User: The target is a metallo-beta-lactamase domain-containing protein.

Target sequence: MKVKHYFTGPYEVNAYIVYDETKSAYIVDPGGYKPELNSFIVENELNLEYIVLTHGHGDHIGGVEQLKDLYPQVKVVAHRNEKEMLESPYQNTSIEIYGRPITITADIWVEDGQELKCGDMTMHFIYTPGHTKGGMCILCGNILFSGDTLFQMSIGRTDFYGGDFDELINSIKTKLFVLPDDTIVCPGHMGETTILAEKRYNPFVRI

Starting nanobody, numbered sequentially: QVQLQESGGGLVQAGGSLRLSCAASGNTRILYVMGWYRQAPGKEREFVAAITRNGHTAYADSVKGRFTISRDNAKNTVYLQMNSLKPEDTAVYYCASGDSGYWGQGTQVTVSS

Backbone model:
């Protein structure tokens, strides 16, 4: 399994292309379209099967429409509890970010603990509400795509619609800090970390 | 881009008090978590206190009950009230948006016995 990273969209969301030796691939949180991202898919002969959304904020979804135009077979994946936000331009803040409404309907609505295969890779979906009502993380191999649930030395903000600080802390403690210590965390913004590092040093989530 | 500017450091006797301030300027909308870290000579930088924009706080065990973090969102300023200071509190104190990667230049706090 290999991961390719791009900063995408106006808020530089970390988009992750995840692929294996079968050439099957999925993308996590395409915050916007980048020609370099598409060139990577084409040059490596990747079969883009899924667009996987950790949550529905507009800065994480800004590239979905264009990628669907380029790859009409691609399936959009989101947690079932994120449907309201994805389908509400006010709640997802797309009007504020882009000056126009964006709505996304997933092709596959997943639940906590559900799995989805992509080539020889298995995505494990972990429901982690608190940043949004339907936020989730994706565990694949030893890598956790945490979206805006857990950051290096921080947590997702909870002052937007559907945000709940106590719920987010509980999600991190009970769902993420139970993962293996050497699990690599690839967040929606900024740099990577590990479960061990955050268990030891995160100021808001103390064991 | 964000800039962080600390103030309020200095020399104080043990048992005394200081109040540190951190003024933020630039694109401050991205500053959800603000906090204070400190580094004594020959030691690693350590967490002191943090506060979210909506008022949730966290403290290192070594400062609980003595230090209070607060925030004025209208002024984009974070404060650290340090009471009952000990010689072990001597360090350079840094304001940080730890989740956004911005750091101030630091302000020296020296607590004499």
């Amino acid at each position: 399994m290999k991961v390719k990273h791009y900063f995408t969209g106006p808020y530089e969301v970390n988009a992750y292309i995840v692929y294996d030796e079968t050439k099957s691939a999925y993308i996590v949180d395409p915050g916007g379209y980048k020609p370099e991202l598409n060139s990577f898919i084409v040059e490596n002969e990747l079969n883009l099967e899924y667009i996987v959304l950790t949550h529905g904020h507009g800065d994480h979804i800004g590239g979905v429409e264009q990628l669907k135009d380029l790859y009409p077979q691609v399936k959009v994946v989101a947690h079932r509890n994120e449907k309201e936000m994805l389908e509400s331009p006010y709640q997802n803040t797309s009007i504020e970010i882009y000056g126009r409404p964006i709505t996304i309907t997933a092709d596959i609505w997943v639940e906590d603990g559900q799995e989805l295969k992509c080539g020889d890779m298995t995505m494990h979906f972990i429901y982690t509400p608190g940043h949004t009502k339907g936020g989730m993380c994706i565990l694949c191999g030893n890598i956790l795509f945490s979206g805006d649930t857990l950051f290096q030395m921080s947590i997702g903000r909870t002052d937007f619609y559907g945000g709940d600080f106590d719920e987010l802390i509980n999600s991190i403690k009970t769902k993420l800090f139970v993962l293996p210590d050497d699990t690599i965390v690839c967040p929606g913004h900024m740099g990577e970390t590990t479960i061990l590092a955050e268990k030891r040093y995160n100021p808001f989530v103390r064991i | 881009q964000v800039q962080l500017q600390e103030s309020g450091g200095g020399l104080v006797q043990a048992g005394g008090s200081l109040r540190l301030s951190c003024a933020a300027s630039g694109n401050t909308r991205i500053l959800y978590v603000m906090g204070w870290y400190r580094q004594a000579p020959g030691k690693e930088r350590e967490f002191v206190a943090a506060i979210t924009r909506n008022g949730h706080t966290a403290y290192a065990d070594s400062v609980k009950g003595r230090f209070t973090i607060s925030r004025d969102n209208a002024k984009n300023t974070v404060y650290l009230q340090m009471n009952s200071l000990k010689p072990e509190d001597t360090a350079v104190y840094y304001c940080a948006s730890g989740d956004s990667g911005y750091w101030g230049q630091g302000t020296q706090v020296t607590v004499s016995s």

Reply: All structures and outcomes here are computed predictions, untested by experiment.

User: Give me a call on H56->I: keep, cut, or indifferent?

Reply: Cut; predicted binding worsens sharply. H56, in the binder's CDR2, rests against target F165, and with isoleucine the binder has no reliable placement. Histidine's flat, polar ring may suit this spot better than a branched hydrocarbon.

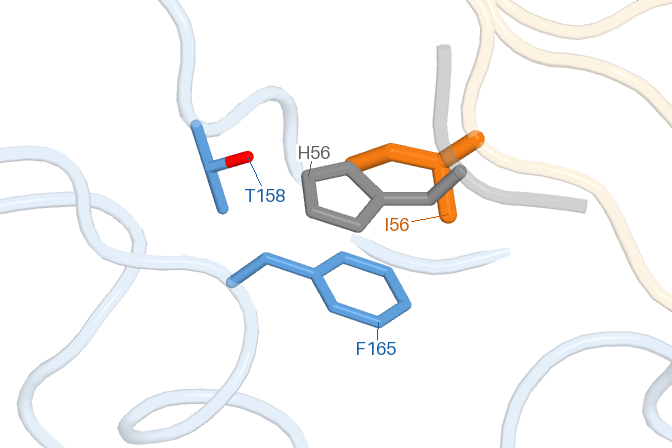
H56->I beside target T158 and F165, with the old side chain gray, the new one orange and target residues blue. Dashes in these pictures mark polar contacts in a single prediction; some don't hold up in repeat predictions, and the text doesn't count them.

User: I'm worried R29->T/Y32->R/I51->R might wreck binding. Should I be?

Reply: Yes, binding is predicted to be far worse, with no dependable pose. In the parent sequence, CDR1's R29 hydrogen-bonds through its backbone to target R157, while Y32 lies against target R157 and D159 and hydrogen-bonds to T158. CDR2's I51 only grazes target F204. Arginine at 32 could repel R157, but no replacement is isolated.

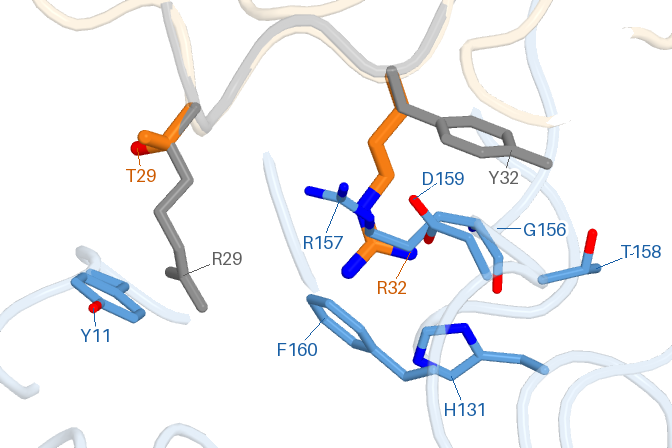
Y32->R and R29->T, laid onto the parent's pose, near target R157, T158 and D159.

User: Judge the T52->I/H56->N/D99->E variant: does binding to the target drop?

Reply: Yes, it drops steeply in the prediction, and the pose becomes uncertain. CDR2's T52 and H56 normally meet target F204 and F165, while CDR3's D99 brushes target S154 and M190. Disturbing the aromatic contacts is a plausible cause.

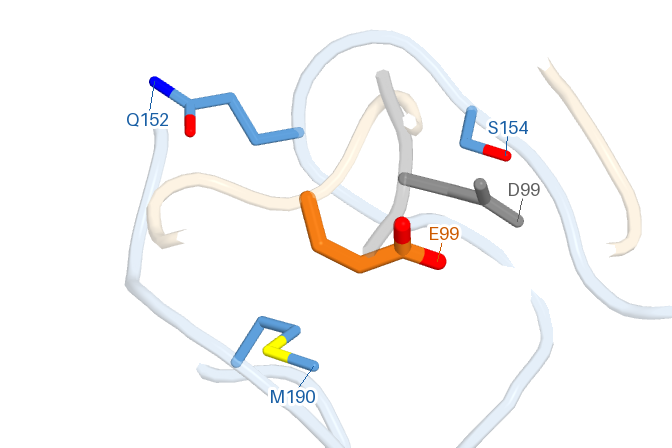
D99->E near target Q152, S154 and M190.

User: Is A58->M a keep, a cut, or indifferent?

Reply: Cut; modelled binding is much weaker. CDR2's A58 nestles against target P203 and F204, whereas the methionine variant finds no convincing position. The space probably favors a short side chain.

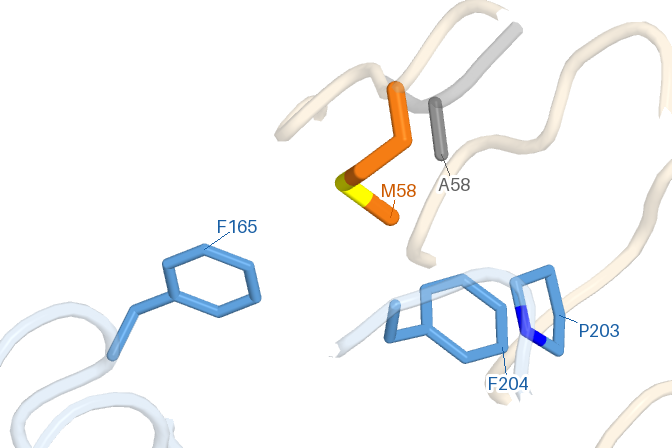
A58->M near target F165, P203 and F204.

User: Should I worry about T52->S?

Reply: Yes, binding is expected to worsen greatly, with no trustworthy pose. Serine retains the hydroxyl but lacks threonine's methyl group, which may be what fits the binder against target F204.

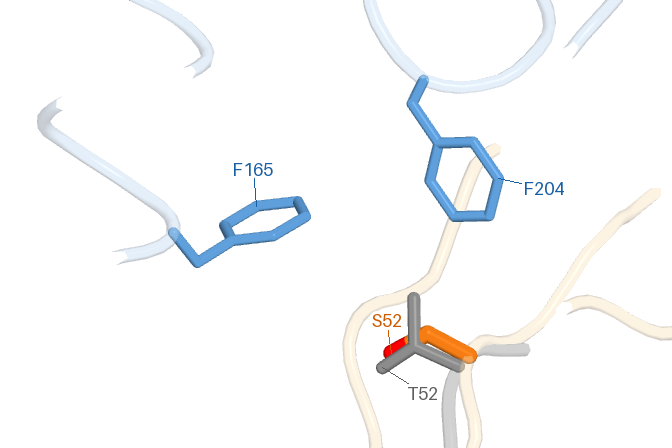
T52->S near target F165 and F204.

User: Judge R29->H: does binding drop?

Reply: No, it is predicted to hold steady. The binder's backbone hydrogen bond to target R157 gives way to a faint contact, so that bond seems dispensable here. The parent sequence retains R29.

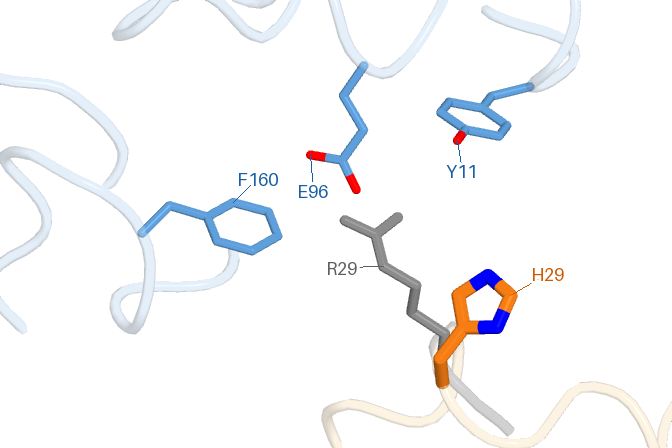
R29->H near target Y11, E96 and F160.

User: What's your call on Y32->H?

Reply: Indifferent; computed binding is flat, so Y32 stays. Histidine still leans on target R157, giving up tyrosine's contacts with T158 and D159 but hydrogen-bonding to the target's G156 backbone. Binder R29, V33 and F47 also gain contacts with target Y11, S154 and R206 respectively, perhaps compensating.

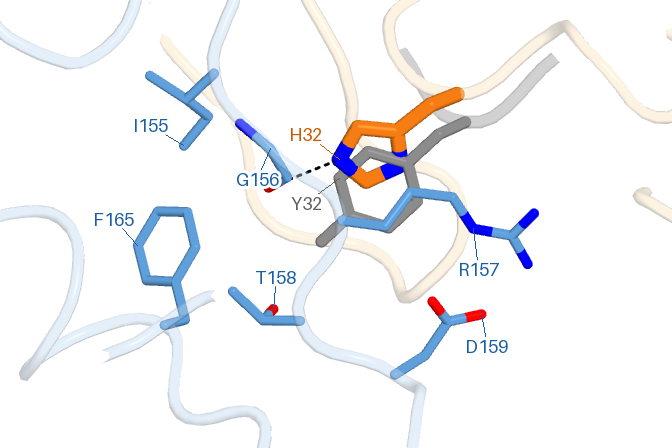
Y32->H beside target G156, R157, T158 and D159.

User: Might S100->T wreck binding?

Reply: No, it seems to leave predicted binding alone. Either side chain at this CDR3 position just skims target M190, so the extra methyl apparently adds little. S100 stays.

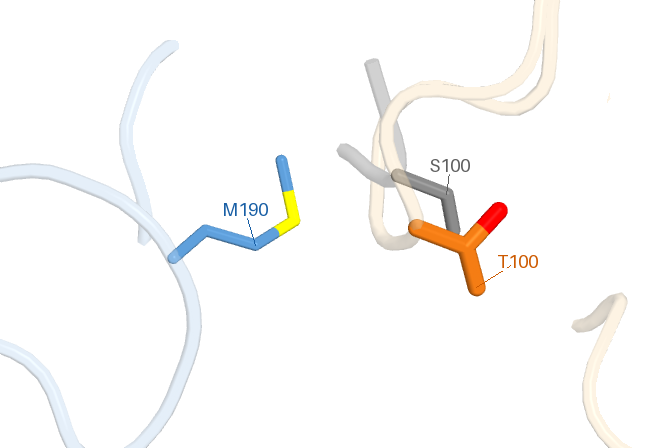
S100->T near target M190.

User: Does binding drop with N54->D?

Reply: No, it climbs in the prediction, and D54 enters the parent sequence. This CDR2 position sits against target D159 both before and after. The contacts don't explain the gain, especially as two acids are now neighbors.

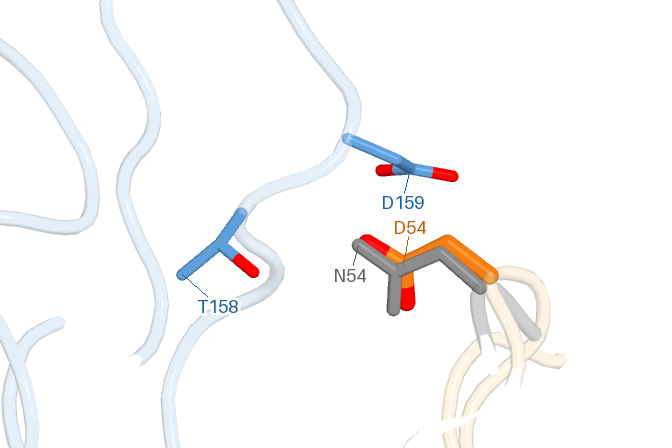
N54->D near target T158 and D159.

User: Give me a call on A58->M with D54 in place.

Reply: Cut; predicted binding worsens. This time methionine can be placed against target F204, but alanine's contact with P203 is lost. That again suggests a snug space suited to a small residue.

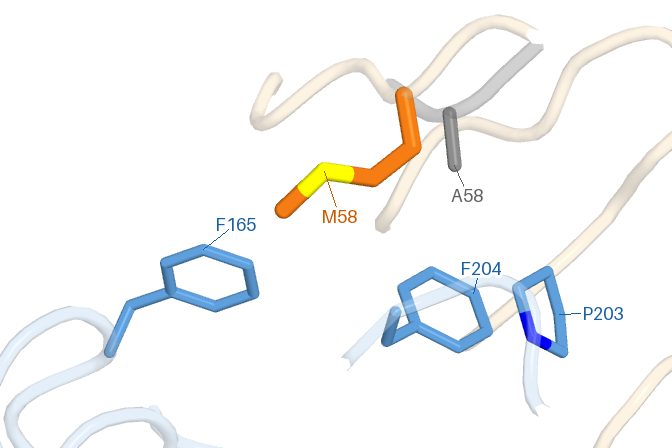
A58->M beside target P203 and F204.

User: I'm worried about R53->N. Should I be?

Reply: No, modelled binding hardly moves. CDR2's R53 sits close to the likewise positive target R157; asparagine removes that pairing and hydrogen-bonds to target D159. The tidier chemistry brings no clear benefit, so R53 stays.

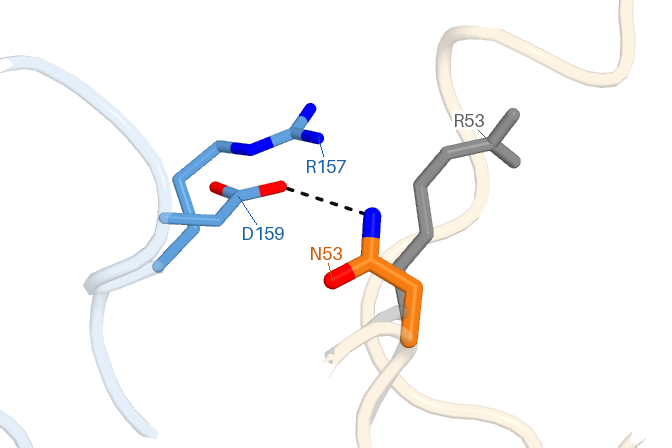
R53->N near target R157 and D159.

User: Judge T52->E/R53->N/S100->T: does binding drop?

Reply: Yes, predicted binding falls heavily, and no reliable pose emerges. The replacements at 53 and 100 are each neutral in separate variants, so suspicion falls on T52->E. It puts a longer, charged side chain where threonine meets the nonpolar ring of target F204.

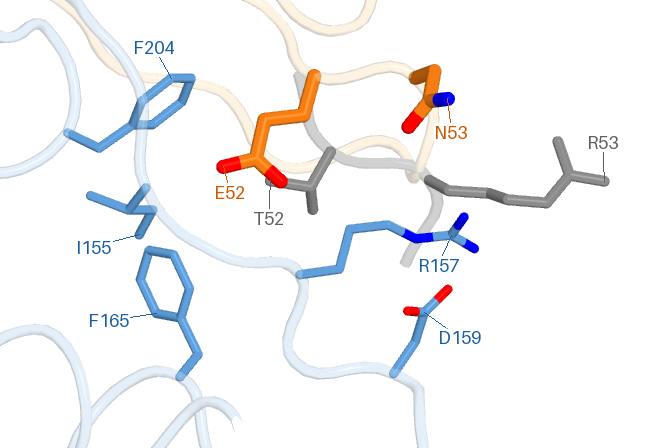
T52->E and R53->N near target R157, D159, F165 and F204.

User: Keep, cut, or indifferent on D99->N?

Reply: Keep; predicted binding improves, and N99 joins the parent sequence. Both residues only brush target S154 and M190, but the binder's framework Y37 now contacts target M153. Removing the charge may let this edge settle closer.

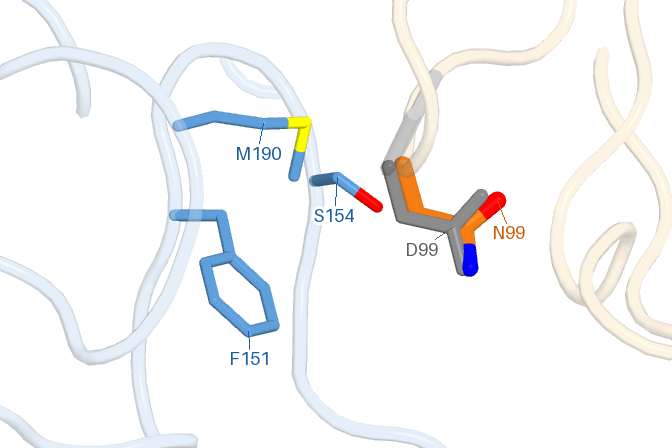
D99->N near target F151, S154 and M190.

User: Should I fear for binding with G98->L?

Reply: No, it is expected to stay about level. CDR3's G98 lightly touches target Q152, M153 and S154, while leucine reaches target P203. That hydrophobic contact is apparently not enough, and the parent sequence is unchanged.

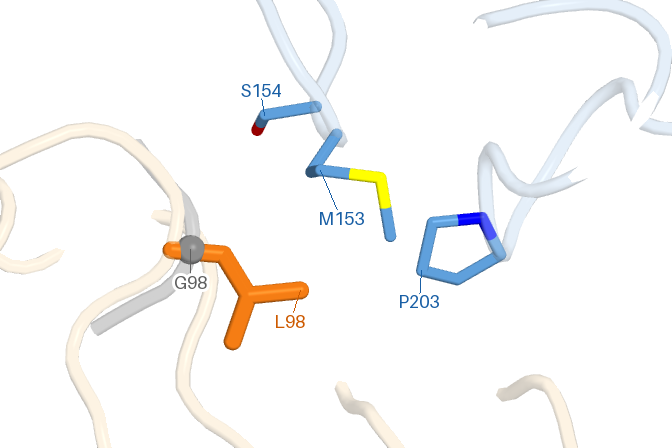
G98->L near target M153, S154 and P203.

User: Judge Y32->Q/T52->M/T57->V: does binding drop?

Reply: Yes, it drops sharply in the prediction. Glutamine stays against target R157 but loses tyrosine's contacts with T158 and D159. Methionine extends beyond target F204 to I155 and F165, while CDR2's position 57 still only grazes F204. Binder V33, Y37 and A50 gain contacts, but R29 and D54 lose theirs with target R157 and D159. The bulkier residue at 52 may shift the binder off that loop, though the effects can't be separated.

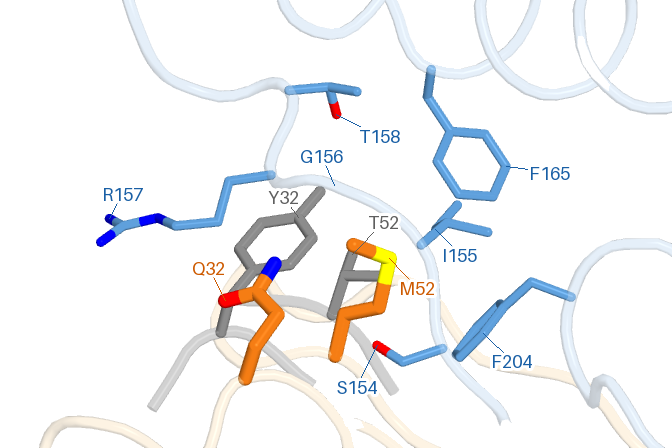
Y32->Q and T52->M near target I155, R157, T158, F165 and F204.

User: Give me a call on I30->A/V33->A/G98->L.

Reply: Keep; predicted binding improves, and all three enter the parent sequence. In CDR1, A30 grazes target R157 where isoleucine had no steady contact, and A33 preserves valine's contact with target F204. L98 now also rests on F204. Binder R29 gains target F160, and D54 and N99 hydrogen-bond to target T158 and S154 respectively, although Y37 loses target M153. Since G98->L alone is neutral, the smaller residue at 33 may make room for leucine, but neither alanine is tested separately.

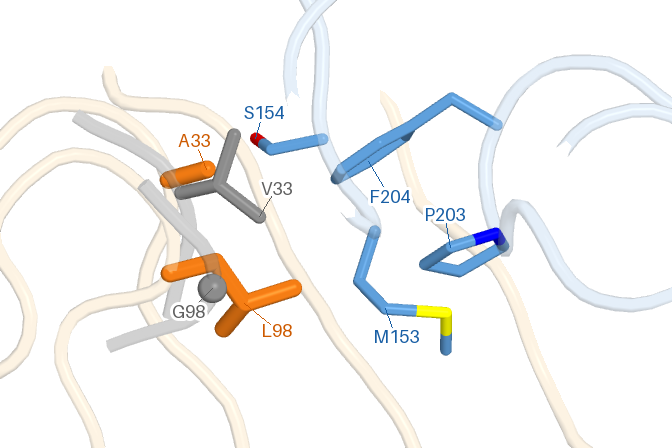
G98->L and V33->A near target M153, S154, P203 and F204.

User: I'm worried R53->D/H56->R/L98->T might wreck binding. Should I be?

Reply: Yes, binding is predicted to worsen greatly, with no credible pose. Aspartate could ease R53's repulsion with target R157, but the variant also replaces the histidine against target F165 and the leucine against F204. Losing those may outweigh any benefit, though no single cause is established.

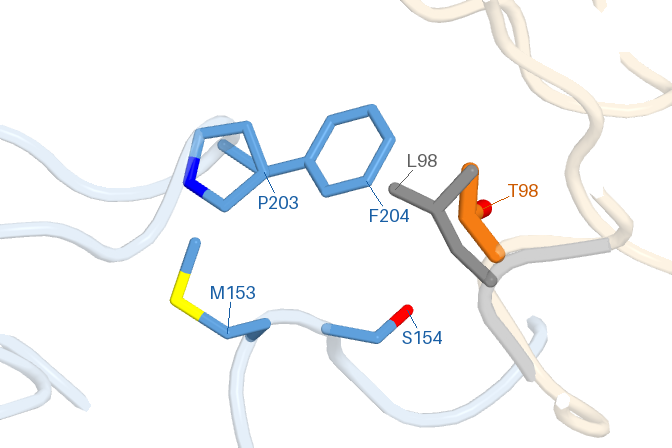
L98->T, laid onto the parent's pose, near target M153, S154, P203 and F204.

User: Which design comes out best, and what does this target want?

Reply: The best carries I30->A/V33->A/N54->D/G98->L/D99->N. Its modelled interface is confident, and it is predicted to bind far better than the start.

Final sequence: QVQLQESGGGLVQAGGSLRLSCAASGNTRALYAMGWYRQAPGKEREFVAAITRDGHTAYADSVKGRFTISRDNAKNTVYLQMNSLKPEDTAVYYCASLNSGYWGQGTQVTVSS

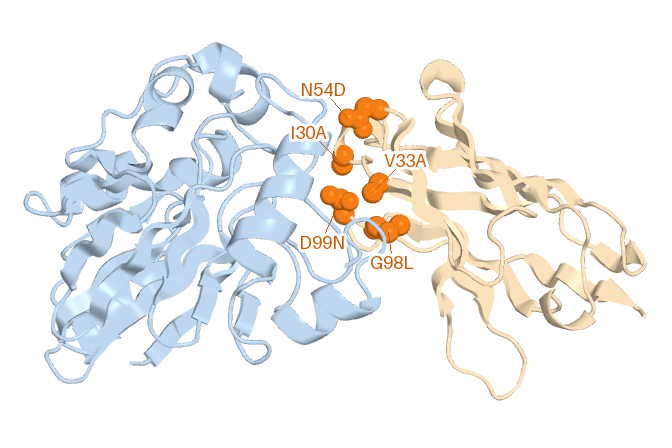
The whole final complex, with the target pale blue, the binder pale orange and the side chains that differ from the start as orange spheres.

The predictions favor a close, largely nonpolar fit around target P203 and F204, supplied by binder A33, F47, A50, T52, A58 and L98. They favor threonine at 52, a small residue at 58, and histidine at 56 against target F165. Leucine at 98 is favored together with the alanines at 30 and 33.

Along the target's S154 to F160 loop, they favor polar partners: tyrosine at binder 32, with histidine tolerated, aspartate at 54 and neutral asparagine at 99. Binder R29 also forms a salt bridge with target E96 in the final model, although positions 29, 53 and 100 each tolerate the single replacement tried earlier.

The predictions argue against bulk at 58 and against replacing T52 or H56: every variant that alters either of those two is expected to bind far worse.